An antibody Fv against DNA damage-inducible protein I

We begin with an antibody Fv, a pair of heavy and light variable domains, sitting across a helix and neighbouring loops of DNA damage-inducible protein I from Escherichia coli O157:H7.

Here is the target: MRIEVTIAKTSPLPAGAIDALAGELSRRIQYAFPDNEGHVSVRYAAANNLSVIGATKEDKQRISEILQETWESADDWFVSE

And here is the starting design: VH: QVQLQESGPGLVKPSETLSLTCTVSGFSISHRFLHWVRQAPGKGLEWLGVIFLFGATIYNTPFTSRLTISVDTSKNQFSLKLSSVTAADTAVYYCARQVLQGFEHWGQGTLVTVSS VL: EIVLTQSPDFQSVTPKEKVTITCRASQSIDDNLHWYQQKPDQSPKLLIKHADKLDSGIPSRFSGSGSGTDFTLTINSLEAEDAATYYCQQSDIFTATFGQGTKLEIK

A model of the two together, with the target as the first chain:
């Protein structure tokens, strides 16, 4: 499955946060779906978006939840100062 | 346990900036999905925008030029500023916390009237 | 842009009746549809998440169904305190849109 997250260029994140988010999201996706080759990308674009390709409806919902949980716990995986 | 409460002036003059603060308790505000929603008298709910990861914001399209949402983590507060207001901006303003995709917790709302 | 259209706008109801409210999305939103109850002079209250998942503390007489574009909120045996306005909401992790509301009044 392929997971693509875009962050709007008009709301940039701190330096290094894009790469750290991609890494942490990849780890959590691998844990939740250990038998799937999940490819995660995070990049800037014109708009915020989550795109999931090659997943069931149930898996897409779980991936959305994982993304939100990852963001809300940013203090655990990214130090911004 | 979780509480949100809106505060700010109840009356704002046309063309001025409407400014509201939401004070939260029972959770840390850092990186949480925090929304503003309004409701004109006798009308439906209107989503204004969200603030989340590292202060990133998304605004509903009609408000992109007038709306600013910001967060102050040291005070456990987030704020709304809406510039160049008219009578059409008269509404009850709610702050809300998203848990997963649902708006689980709401403030009690504050009426803001735009009038000369 | 997603538009949510509720039906009916208004309904007069009798206690103990089964009540059905519909919400139609202008395009498929999978199960990303949530329901809220708002009583006069109160904040909205989340009832149902993801089309059919009852939120904690919500009475079992409420239920939801649907997927894609057509969604239904059902109150199996209406109680007097269920007189309120009901909103459907589409949300993903970035944005939200509300339907126009359905007002239920007791006869």
């Amino acid at each position: 499955m392929r997971i693509e997250v875009t962050i709007a260029k008009t709301s940039p994140l701190p330096a290094g946060a894009i790469d750290a988010l991609a890494g942490e999201l990849s780890r959590r996706i691998q844990y939740a779906f250990p038998d799937n080759e999940g490819h995660v990308s995070v990049r800037y674009a014109a708009a915020n978006n989550l795109s999931v390709i090659g997943a069931t409806k149930e898996d897409k919902q779980r991936i959305s939840e994982i993304l939100q949980e990852t963001w809300e716990s940013a203090d655990d995986w990214f130090v911004s100062e | 346990q979780v509480q949100l409460q809106e505060s700010g002036p109840g009356l704002v003059k046309p063309s001025e900036t409407l400014s509201l603060t939401c004070t939260v308790s029972g959770f840390s505000i850092s990186h949480r999905f925090l929304h503003w929603v309004r409701q004109a008298p006798g009308k439906g709910l209107e989503w204004l925008g969200v603030i989340f990861l590292f202060g990133a914001t998304i605004y509903n399209t009609p408000f992109t030029s007038r709306l600013t949402i910001s967060v102050d983590t040291s005070k456990n507060q987030f704020s709304l500023k809406l510039s160049s207001v008219t009578a059409a901006d008269t509404a009850v303003y709610y702050c809300a916390r998203q848990v997963l995709q649902g708006f689980e917790h709401w403030g009690q709302g504050t009426l803001v009237t735009v009038s000369s | 842009e997603i538009v949510l259209t509720q039906s009916p706008d208004f309904q007069s109801v009798t206690p103990k009746e089964k009540v059905t409210i519909t919400c139609r999305a202008s395009q498929s939103i999978d199960d990303n549809l949530h329901w809220y109850q708002q009583k006069p002079d109160q904040s909205p209250k989340l009832l149902i998440k993801h089309a059919d998942k009852l939120d904690s503390g919500i009475p079992s007489r409420f239920s939801g169904s649907g997927s894609g574009t057509d969604f239904t909120l059902t109150i199996n045996s209406l109680e007097a305190e269920d007189a309120a306005t009901y909103y459907c909401q589409q949300s993903d992790i970035f944005t939200a849109t509300f339907g126009q509301g359905t007002k239920l009044e007791i006869k």

Every structure and outcome here is a computed prediction, with no measurement behind it. Numbering runs sequentially along each chain, not by an antibody scheme. I always label binder residues heavy or light; the others belong to the target.

Heavy Phe33, Phe52 and Leu53 gather around the target's Trp71, together with light Ile93 and Phe94. To one side, heavy Phe54 lies against Leu13, Pro14, Ala74 and Phe78. Along the helix, heavy His31 hydrogen-bonds to Asp75, heavy Gln98 to Gln68, and light His50 to Gln61. Each variant is built on, and compared with, the best design so far, which I call the template.

1. We start with heavy R32N, F33Y and Q98S. Heavy Arg32 bonds to the backbone of Glu72, heavy Phe33 covers Gln68, Trp71 and Glu72, and heavy Gln98 bonds to Gln68. It would seem that these mutations leave predicted affinity far lower, so the template stays. The variant cannot be placed on the target with confidence, so I can only suspect that too much of the hold on the helix is disturbed.

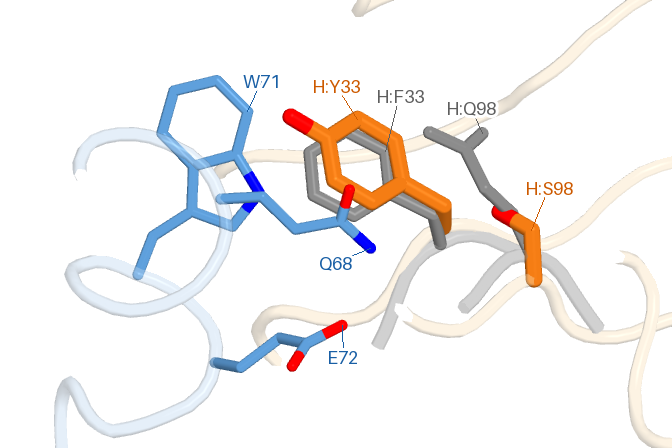
Heavy F33Y and Q98S by Gln68, Trp71 and Glu72, with old side chains gray, new ones orange and target residues blue. Throughout, dashed lines are the polar contacts of just the one model drawn; a bond that most other predictions lack is treated as absent in the text.

2. Next come heavy H31K, F54M and Q101Y. Heavy His31 bonds to Asp75, heavy Phe54 covers its nonpolar patch, and heavy Gln101 grazes the helix. Computed affinity decreases relative to the template. The lysine forms a salt bridge with Asp75 and the tyrosine bonds to the backbone of Ser64, but the methionine lets go of Leu13 and Ala74. Losing that packing may outweigh the polar gains.

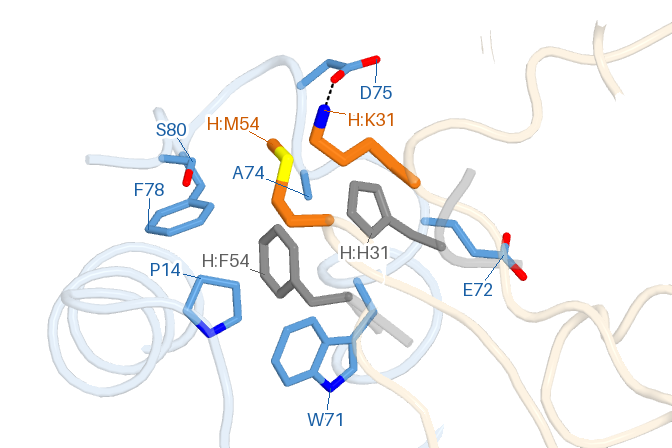
Heavy F54M and H31K near Pro14, Asp75 and Phe78.

3. Now take heavy L53W with light I93Y and F94M, replacing three side chains that touch Trp71. Assuming the binder acquires these, the complex is predicted to be less stable. The new tryptophan reaches Ala17 and Leu21, but light Met94 gives up Leu50 and Trp71, and heavy Phe33 loses Gln68 and Glu72. The larger rings may displace their neighbours.

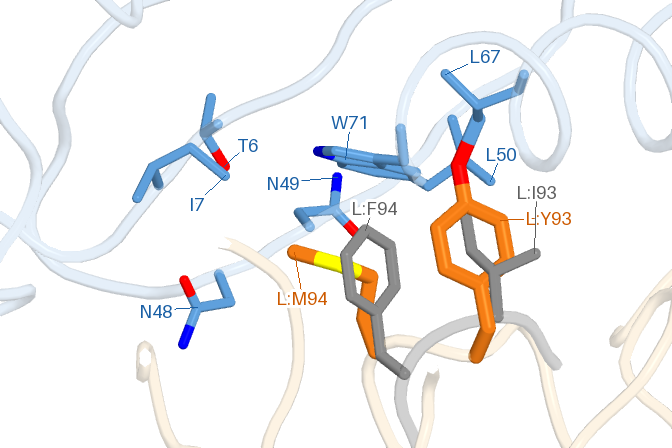
Light F94M and I93Y beside Asn48, Leu50, Leu67 and Trp71.

4. Heavy L53V shortens a side chain resting on Leu13 and Trp71. This mutation is expected to raise affinity, and it enters the template. The valine keeps only Trp71, so added contact cannot explain the gain. Perhaps a compact, branched side chain lets the loop settle more comfortably.

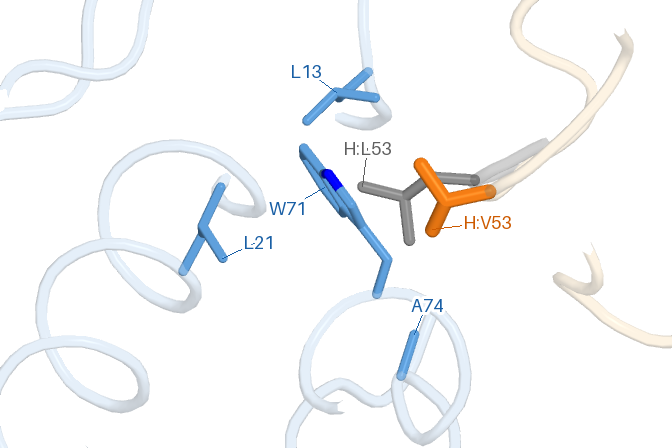
Heavy L53V with Leu13, Leu21, Trp71 and Ala74.

5. Here we have light D31L, N32L and F94Y. The first two positions graze Gln61, while light Phe94 now lies on Asn48 and Asn49. Predicted affinity would seem to stay about where it was, and we keep the template. Light Leu31 meets Lys57 and light Tyr94 hydrogen-bonds to Trp71, but heavy Arg32 loses its packing against Glu72. Gains and losses may cancel.

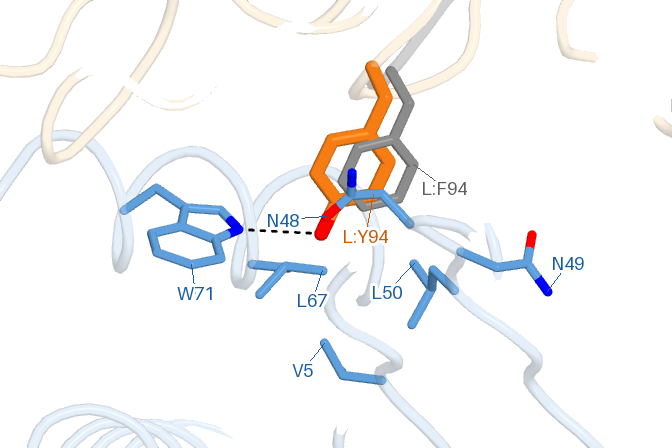
Light F94Y among Asn48, Asn49, Leu67 and Trp71.

6. This variant combines heavy H31N and Q101I with light N32L and F94Y. In the template, those positions meet Asp75, Ser64, Gln61 (faintly) and Asn48, respectively. Modelled affinity roughly matches the template's, and nothing carries forward. The new asparagine preserves the Asp75 hydrogen bond and the tyrosine again bonds to Trp71, possibly offsetting lost bonds to Ser64 and Gln68.

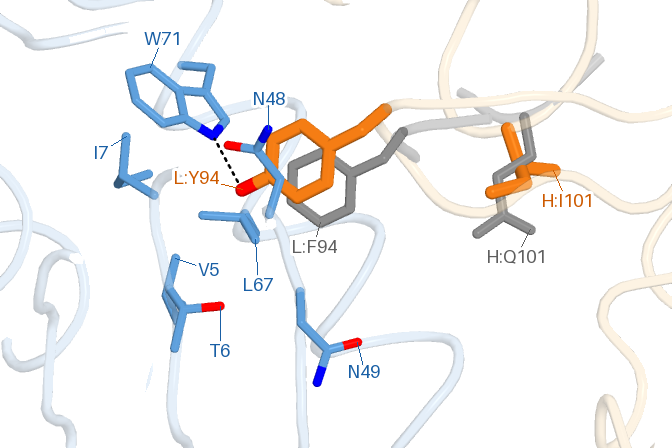
Light F94Y and heavy Q101I, shown with Asn48, Leu67 and Trp71.

7. Light F94Y, at the position lying on Asn48 and Asn49, now comes with heavy A56L and E104L. Heavy Ala56 brushes Ser11, and heavy Glu104 has no lasting target contact. With these mutations, the modelled complex is less stable. Heavy Leu56 reaches Ser11 and Leu13, but the tyrosine makes no bond to Trp71, and hydrogen bonds to Gln68 and Lys57 disappear. The extra bulk may shift how the binder sits.

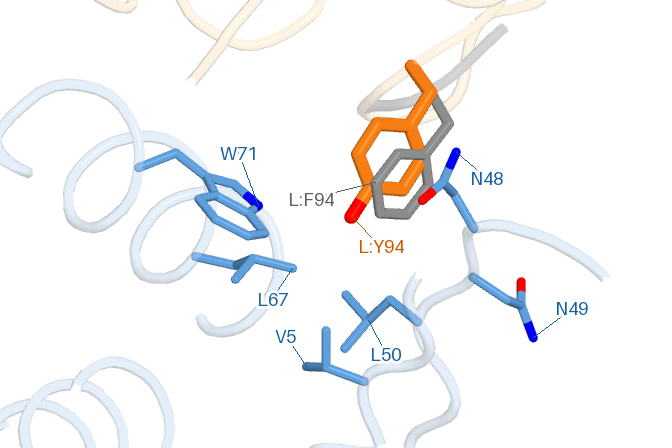
Light F94Y near Asn48, Asn49, Leu50 and Trp71.

8. Consider heavy H31N, R32K and Q101I with light N32L. The old heavy residues bond to Asp75, the Glu72 backbone and Ser64, respectively, and light Asn32 grazes Gln61. The set is expected to raise affinity slightly, and all four join the template. Heavy Asn31 keeps the Asp75 bond, heavy Lys32 rests on Glu72, and heavy Leu100 picks up Glu69. That packing may help, but with the bonds to Glu72 and Ser64 gone, the contacts hardly explain the gain.

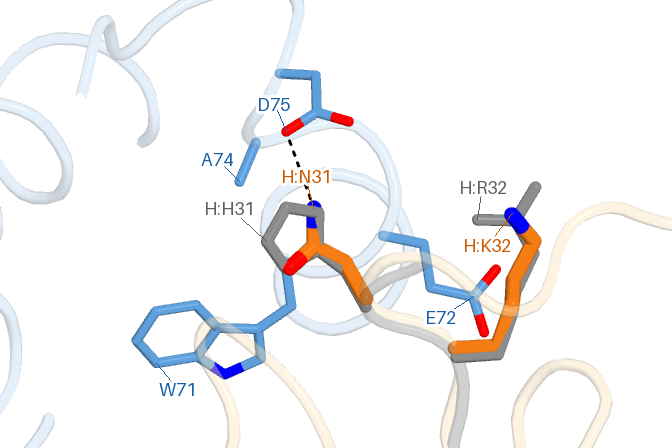
Heavy H31N and R32K beside Glu72, Ala74 and Asp75.

9. Light I93V trims a side chain that currently touches Leu67. It would seem to leave computed affinity about unchanged, so the template stands. The valine contacts Ser64, Leu67, Gln68 and Trp71. Apparently either branched side chain suits this spot, and having more neighbours is no advantage in itself.

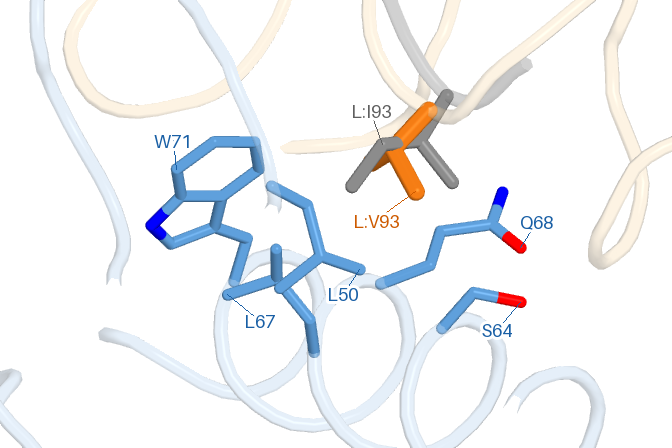
Light I93V against Ser64, Leu67, Gln68 and Trp71.

10. We turn to heavy F54V with light H50I and K53S. Heavy Phe54 covers Pro14, Ala74 and Phe78, light His50 bonds to Gln61, and light Lys53 brushes that same glutamine. Predicted affinity falls far below the template's. The valine loses Ala74, the isoleucine's side chain cannot hydrogen-bond, and the serine finds no steady partner. Loosening two separate parts of the interface is a plausible cause.

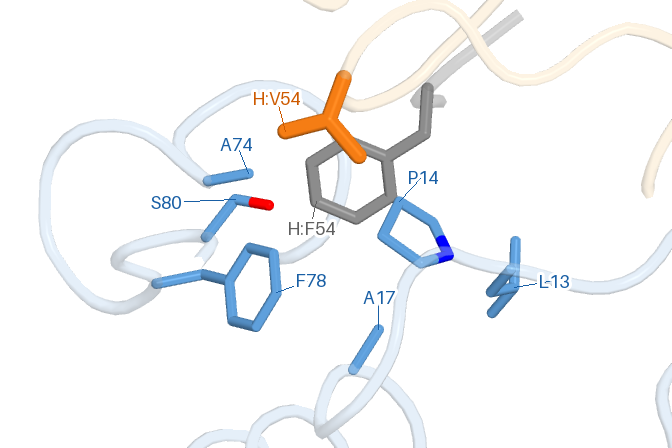
Heavy F54V facing Pro14, Ala74 and Phe78.

11. Light K53T alone replaces the lysine that brushes Gln61. Assuming the binder acquires it, the complex is expected to be about as stable as before, and the template is unchanged. The threonine makes no lasting contact, which suggests that the lysine contributes little.

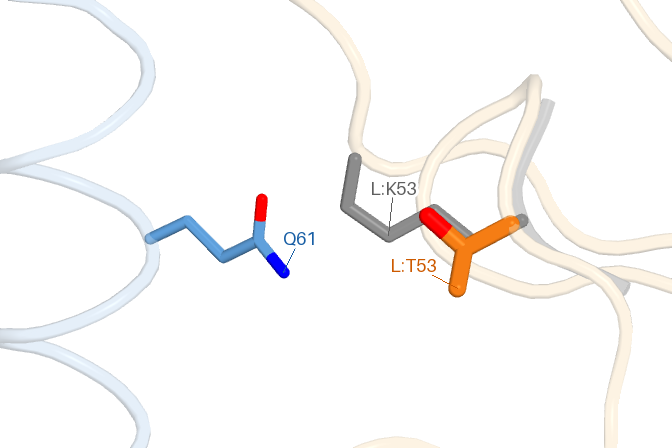
Light K53T near Gln61.

12. Now we try heavy K32H and V99S with light H50N. Heavy Lys32 rests on Glu72, heavy Val99 skims Gln68, and light His50 holds Gln61. These mutations are expected to lower affinity sharply. Heavy Ser99 gains a backbone bond to Gln68, but heavy His32 leaves Glu72, and light Asn50 scarcely reaches Gln61. Polarity alone may be insufficient there without histidine's shape and reach.

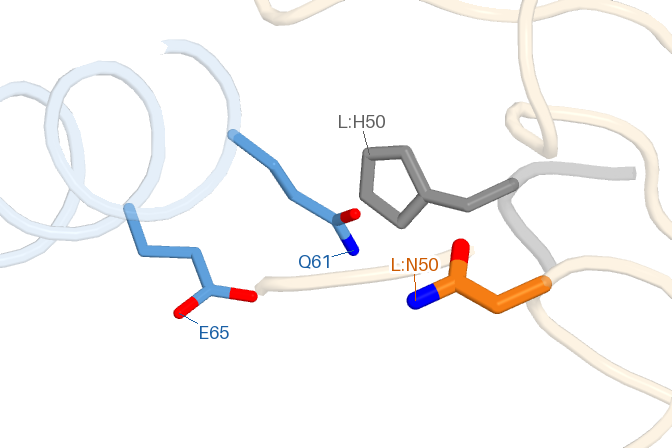
Light H50N with Gln61 and Glu65.

13. This variant carries heavy F33N, A56N and T57H with light K53Y. Heavy Phe33 spans Gln68, Trp71 and Glu72, heavy Ala56 and Thr57 sit by Ser11, and light Lys53 grazes Gln61. Predicted affinity would seem to end up lower. Heavy Asn33 bonds to Trp71 but abandons Gln68 and Glu72, while the other mutated positions keep their partners. A small amide probably cannot replace the ring's broad surface.

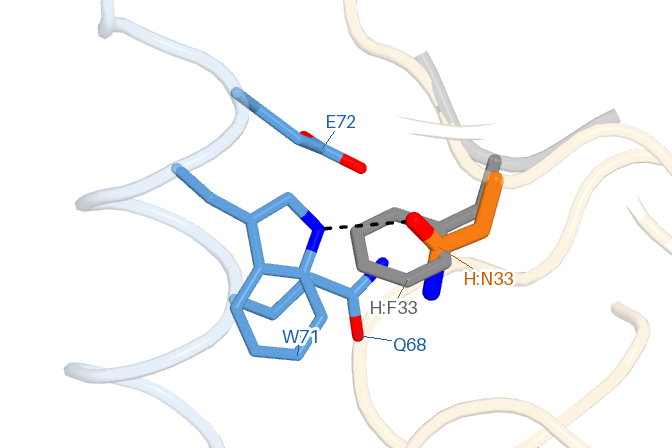
Heavy F33N beside Gln68, Trp71 and Glu72.

14. Take heavy V53M and F54I with light H50R. Heavy Val53 touches Trp71, heavy Phe54 covers Pro14, Ala74 and Phe78, and light His50 bonds to Gln61. Modelled affinity is greatly decreased relative to the template. The methionine adds Leu13 and the arginine trades the Gln61 bond for a salt bridge with Glu65, but the isoleucine retains only Pro14. The new charge pair seemingly cannot repay what is lost.

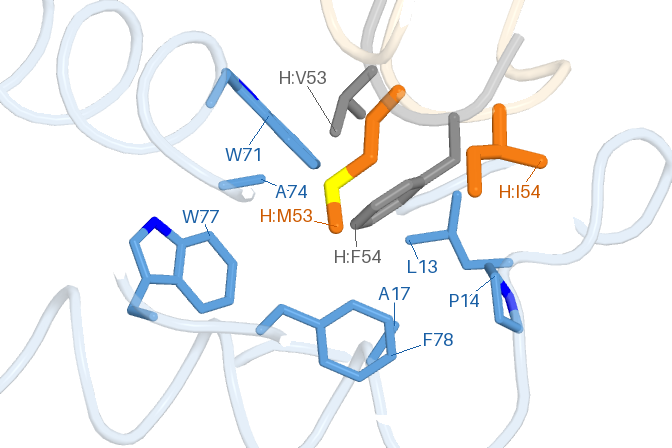
Heavy F54I and V53M among Leu13, Pro14, Trp71 and Phe78.

15. Here are heavy S30R and R97N with light D31H and F94T. Heavy Ser30 bonds to Asp75, heavy Arg97 skims Glu72, light Asp31 bonds to Gln61, and light Phe94 lies on Asn48 and Asn49. With all four, the complex is predicted to be less stable. Heavy Arg30 pairs with Asp75 and Glu81, and light His31 bonds to Lys57, but light Thr94 loses Asn49 and heavy Asn97 has no steady partner. Salt bridges, often weakened by water, may not compensate for reduced packing.

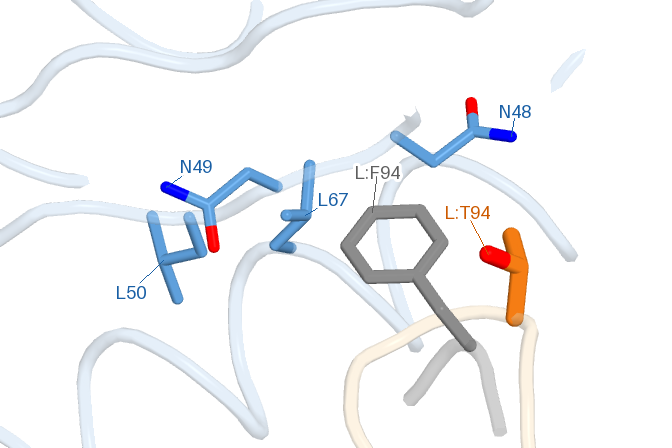
Light F94T by Asn48, Asn49, Leu50 and Leu67.

16. Heavy F54L changes only the ring lying on Pro14, Ala74 and Phe78. It is expected to lower affinity. The leucine keeps Pro14 and Phe78 but loses Ala74, and nearby binder residues release Ser11 and Asn48. As a lone mutation, this is good evidence that the patch prefers a broad aromatic face to a merely hydrophobic one.

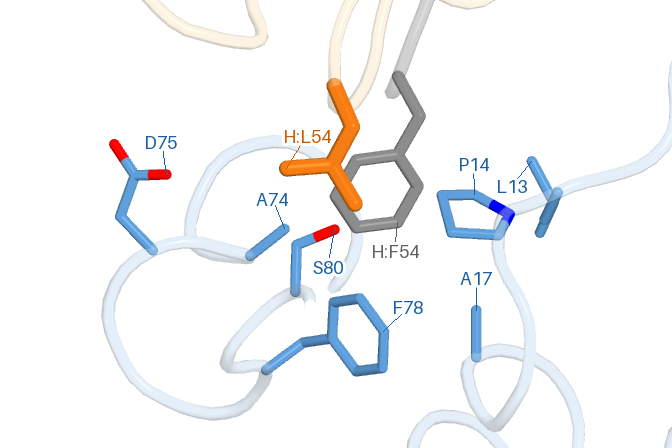
Heavy F54L next to Pro14, Ala74 and Phe78.

17. Now we combine light D31L, I93V and F94Y. Light Asp31 bonds to Gln61, light Ile93 touches Leu67, and light Phe94 rests on Asn48 and Asn49. It would seem that these leave predicted affinity higher, and all three enter the template. Light Leu31 lies along Lys57 and Glu58, light Val93 meets Ser64, Leu67 and Gln68, and light Tyr94 adds Leu67 and Trp71, hydrogen-bonding to the latter. Each has appeared before without a gain. Perhaps the smaller valine makes room for the tyrosine, though no variant isolates that pair.

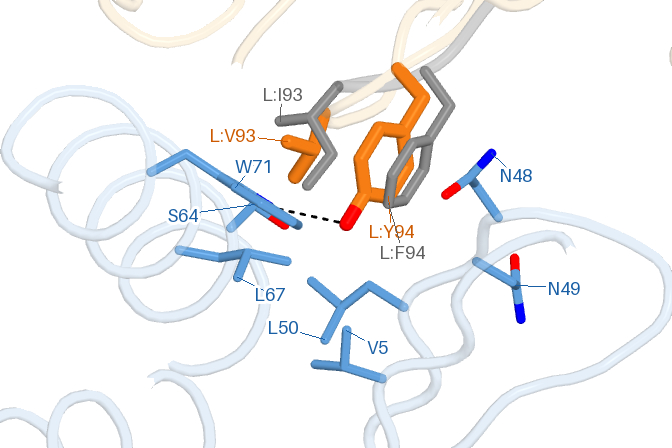
Light F94Y and I93V with Asn48, Ser64, Leu67 and Trp71.

18. Consider heavy V53L, F54K and I58L with light V93Q. Heavy Val53 touches Trp71, heavy Phe54 covers Pro14, Trp71 and Phe78, heavy Ile58 meets Asn48, and light Val93 spans Ser64, Leu67 and Gln68. Computed affinity drops far below the template's. Both leucines gain contacts and the lysine pairs with Asp75, but it loses Trp71, and the glutamine keeps only Ser64. Polar side chains are probably poor substitutes at these two packing positions.

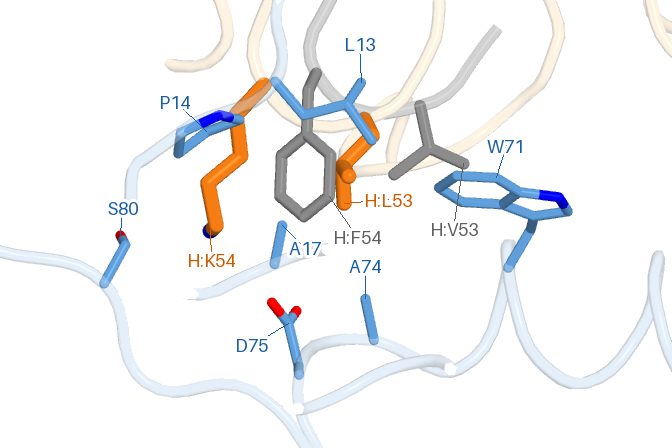
Heavy F54K and V53L near Leu13, Pro14, Trp71 and Asp75.

The best design overall is variant 17, predicted to bind far better than the start. It carries heavy H31N, R32K, L53V and Q101I, and light D31L, N32L, I93V and F94Y.

Its sequence is: VH: QVQLQESGPGLVKPSETLSLTCTVSGFSISNKFLHWVRQAPGKGLEWLGVIFVFGATIYNTPFTSRLTISVDTSKNQFSLKLSSVTAADTAVYYCARQVLIGFEHWGQGTLVTVSS VL: EIVLTQSPDFQSVTPKEKVTITCRASQSIDLLLHWYQQKPDQSPKLLIKHADKLDSGIPSRFSGSGSGTDFTLTINSLEAEDAATYYCQQSDVYTATFGQGTKLEIK

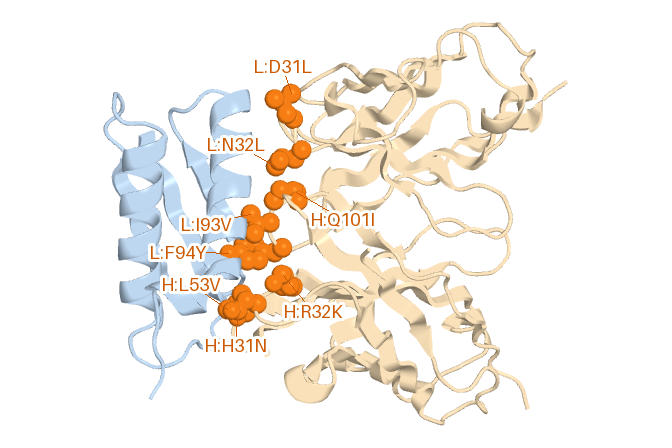
The whole final complex, with the target pale blue, the binder pale orange and side chains that differ from the start as orange spheres.

So what does this target want? The predictions favor a snug, largely aromatic enclosure for Trp71. Heavy Phe33 spans the helix, heavy Phe52 sits against the tryptophan, and heavy Phe54 extends the packing to Pro14 and Phe78. Beside those rings, they favor compact side chains: valine at heavy 53, and valine at light 93 in company with a tyrosine at light 94 that can hydrogen-bond to Trp71.

Around this core, the favored design has hydrogen bonds from heavy Asn31 to Asp75 and from heavy Gln98 to Gln68. Heavy Leu100, heavy Ile101 and light Leu31 lay nonpolar surface along the helix, while light His50 rests on Gln61 and now bonds to Glu65.

The predictions argue against replacing heavy Phe54, heavy Phe33 or light His50. Every variant that does so fares worse, although only the first is tested alone. They also discourage bulk at heavy 53, and giving up close packing in exchange for salt bridges to the target's acidic residues.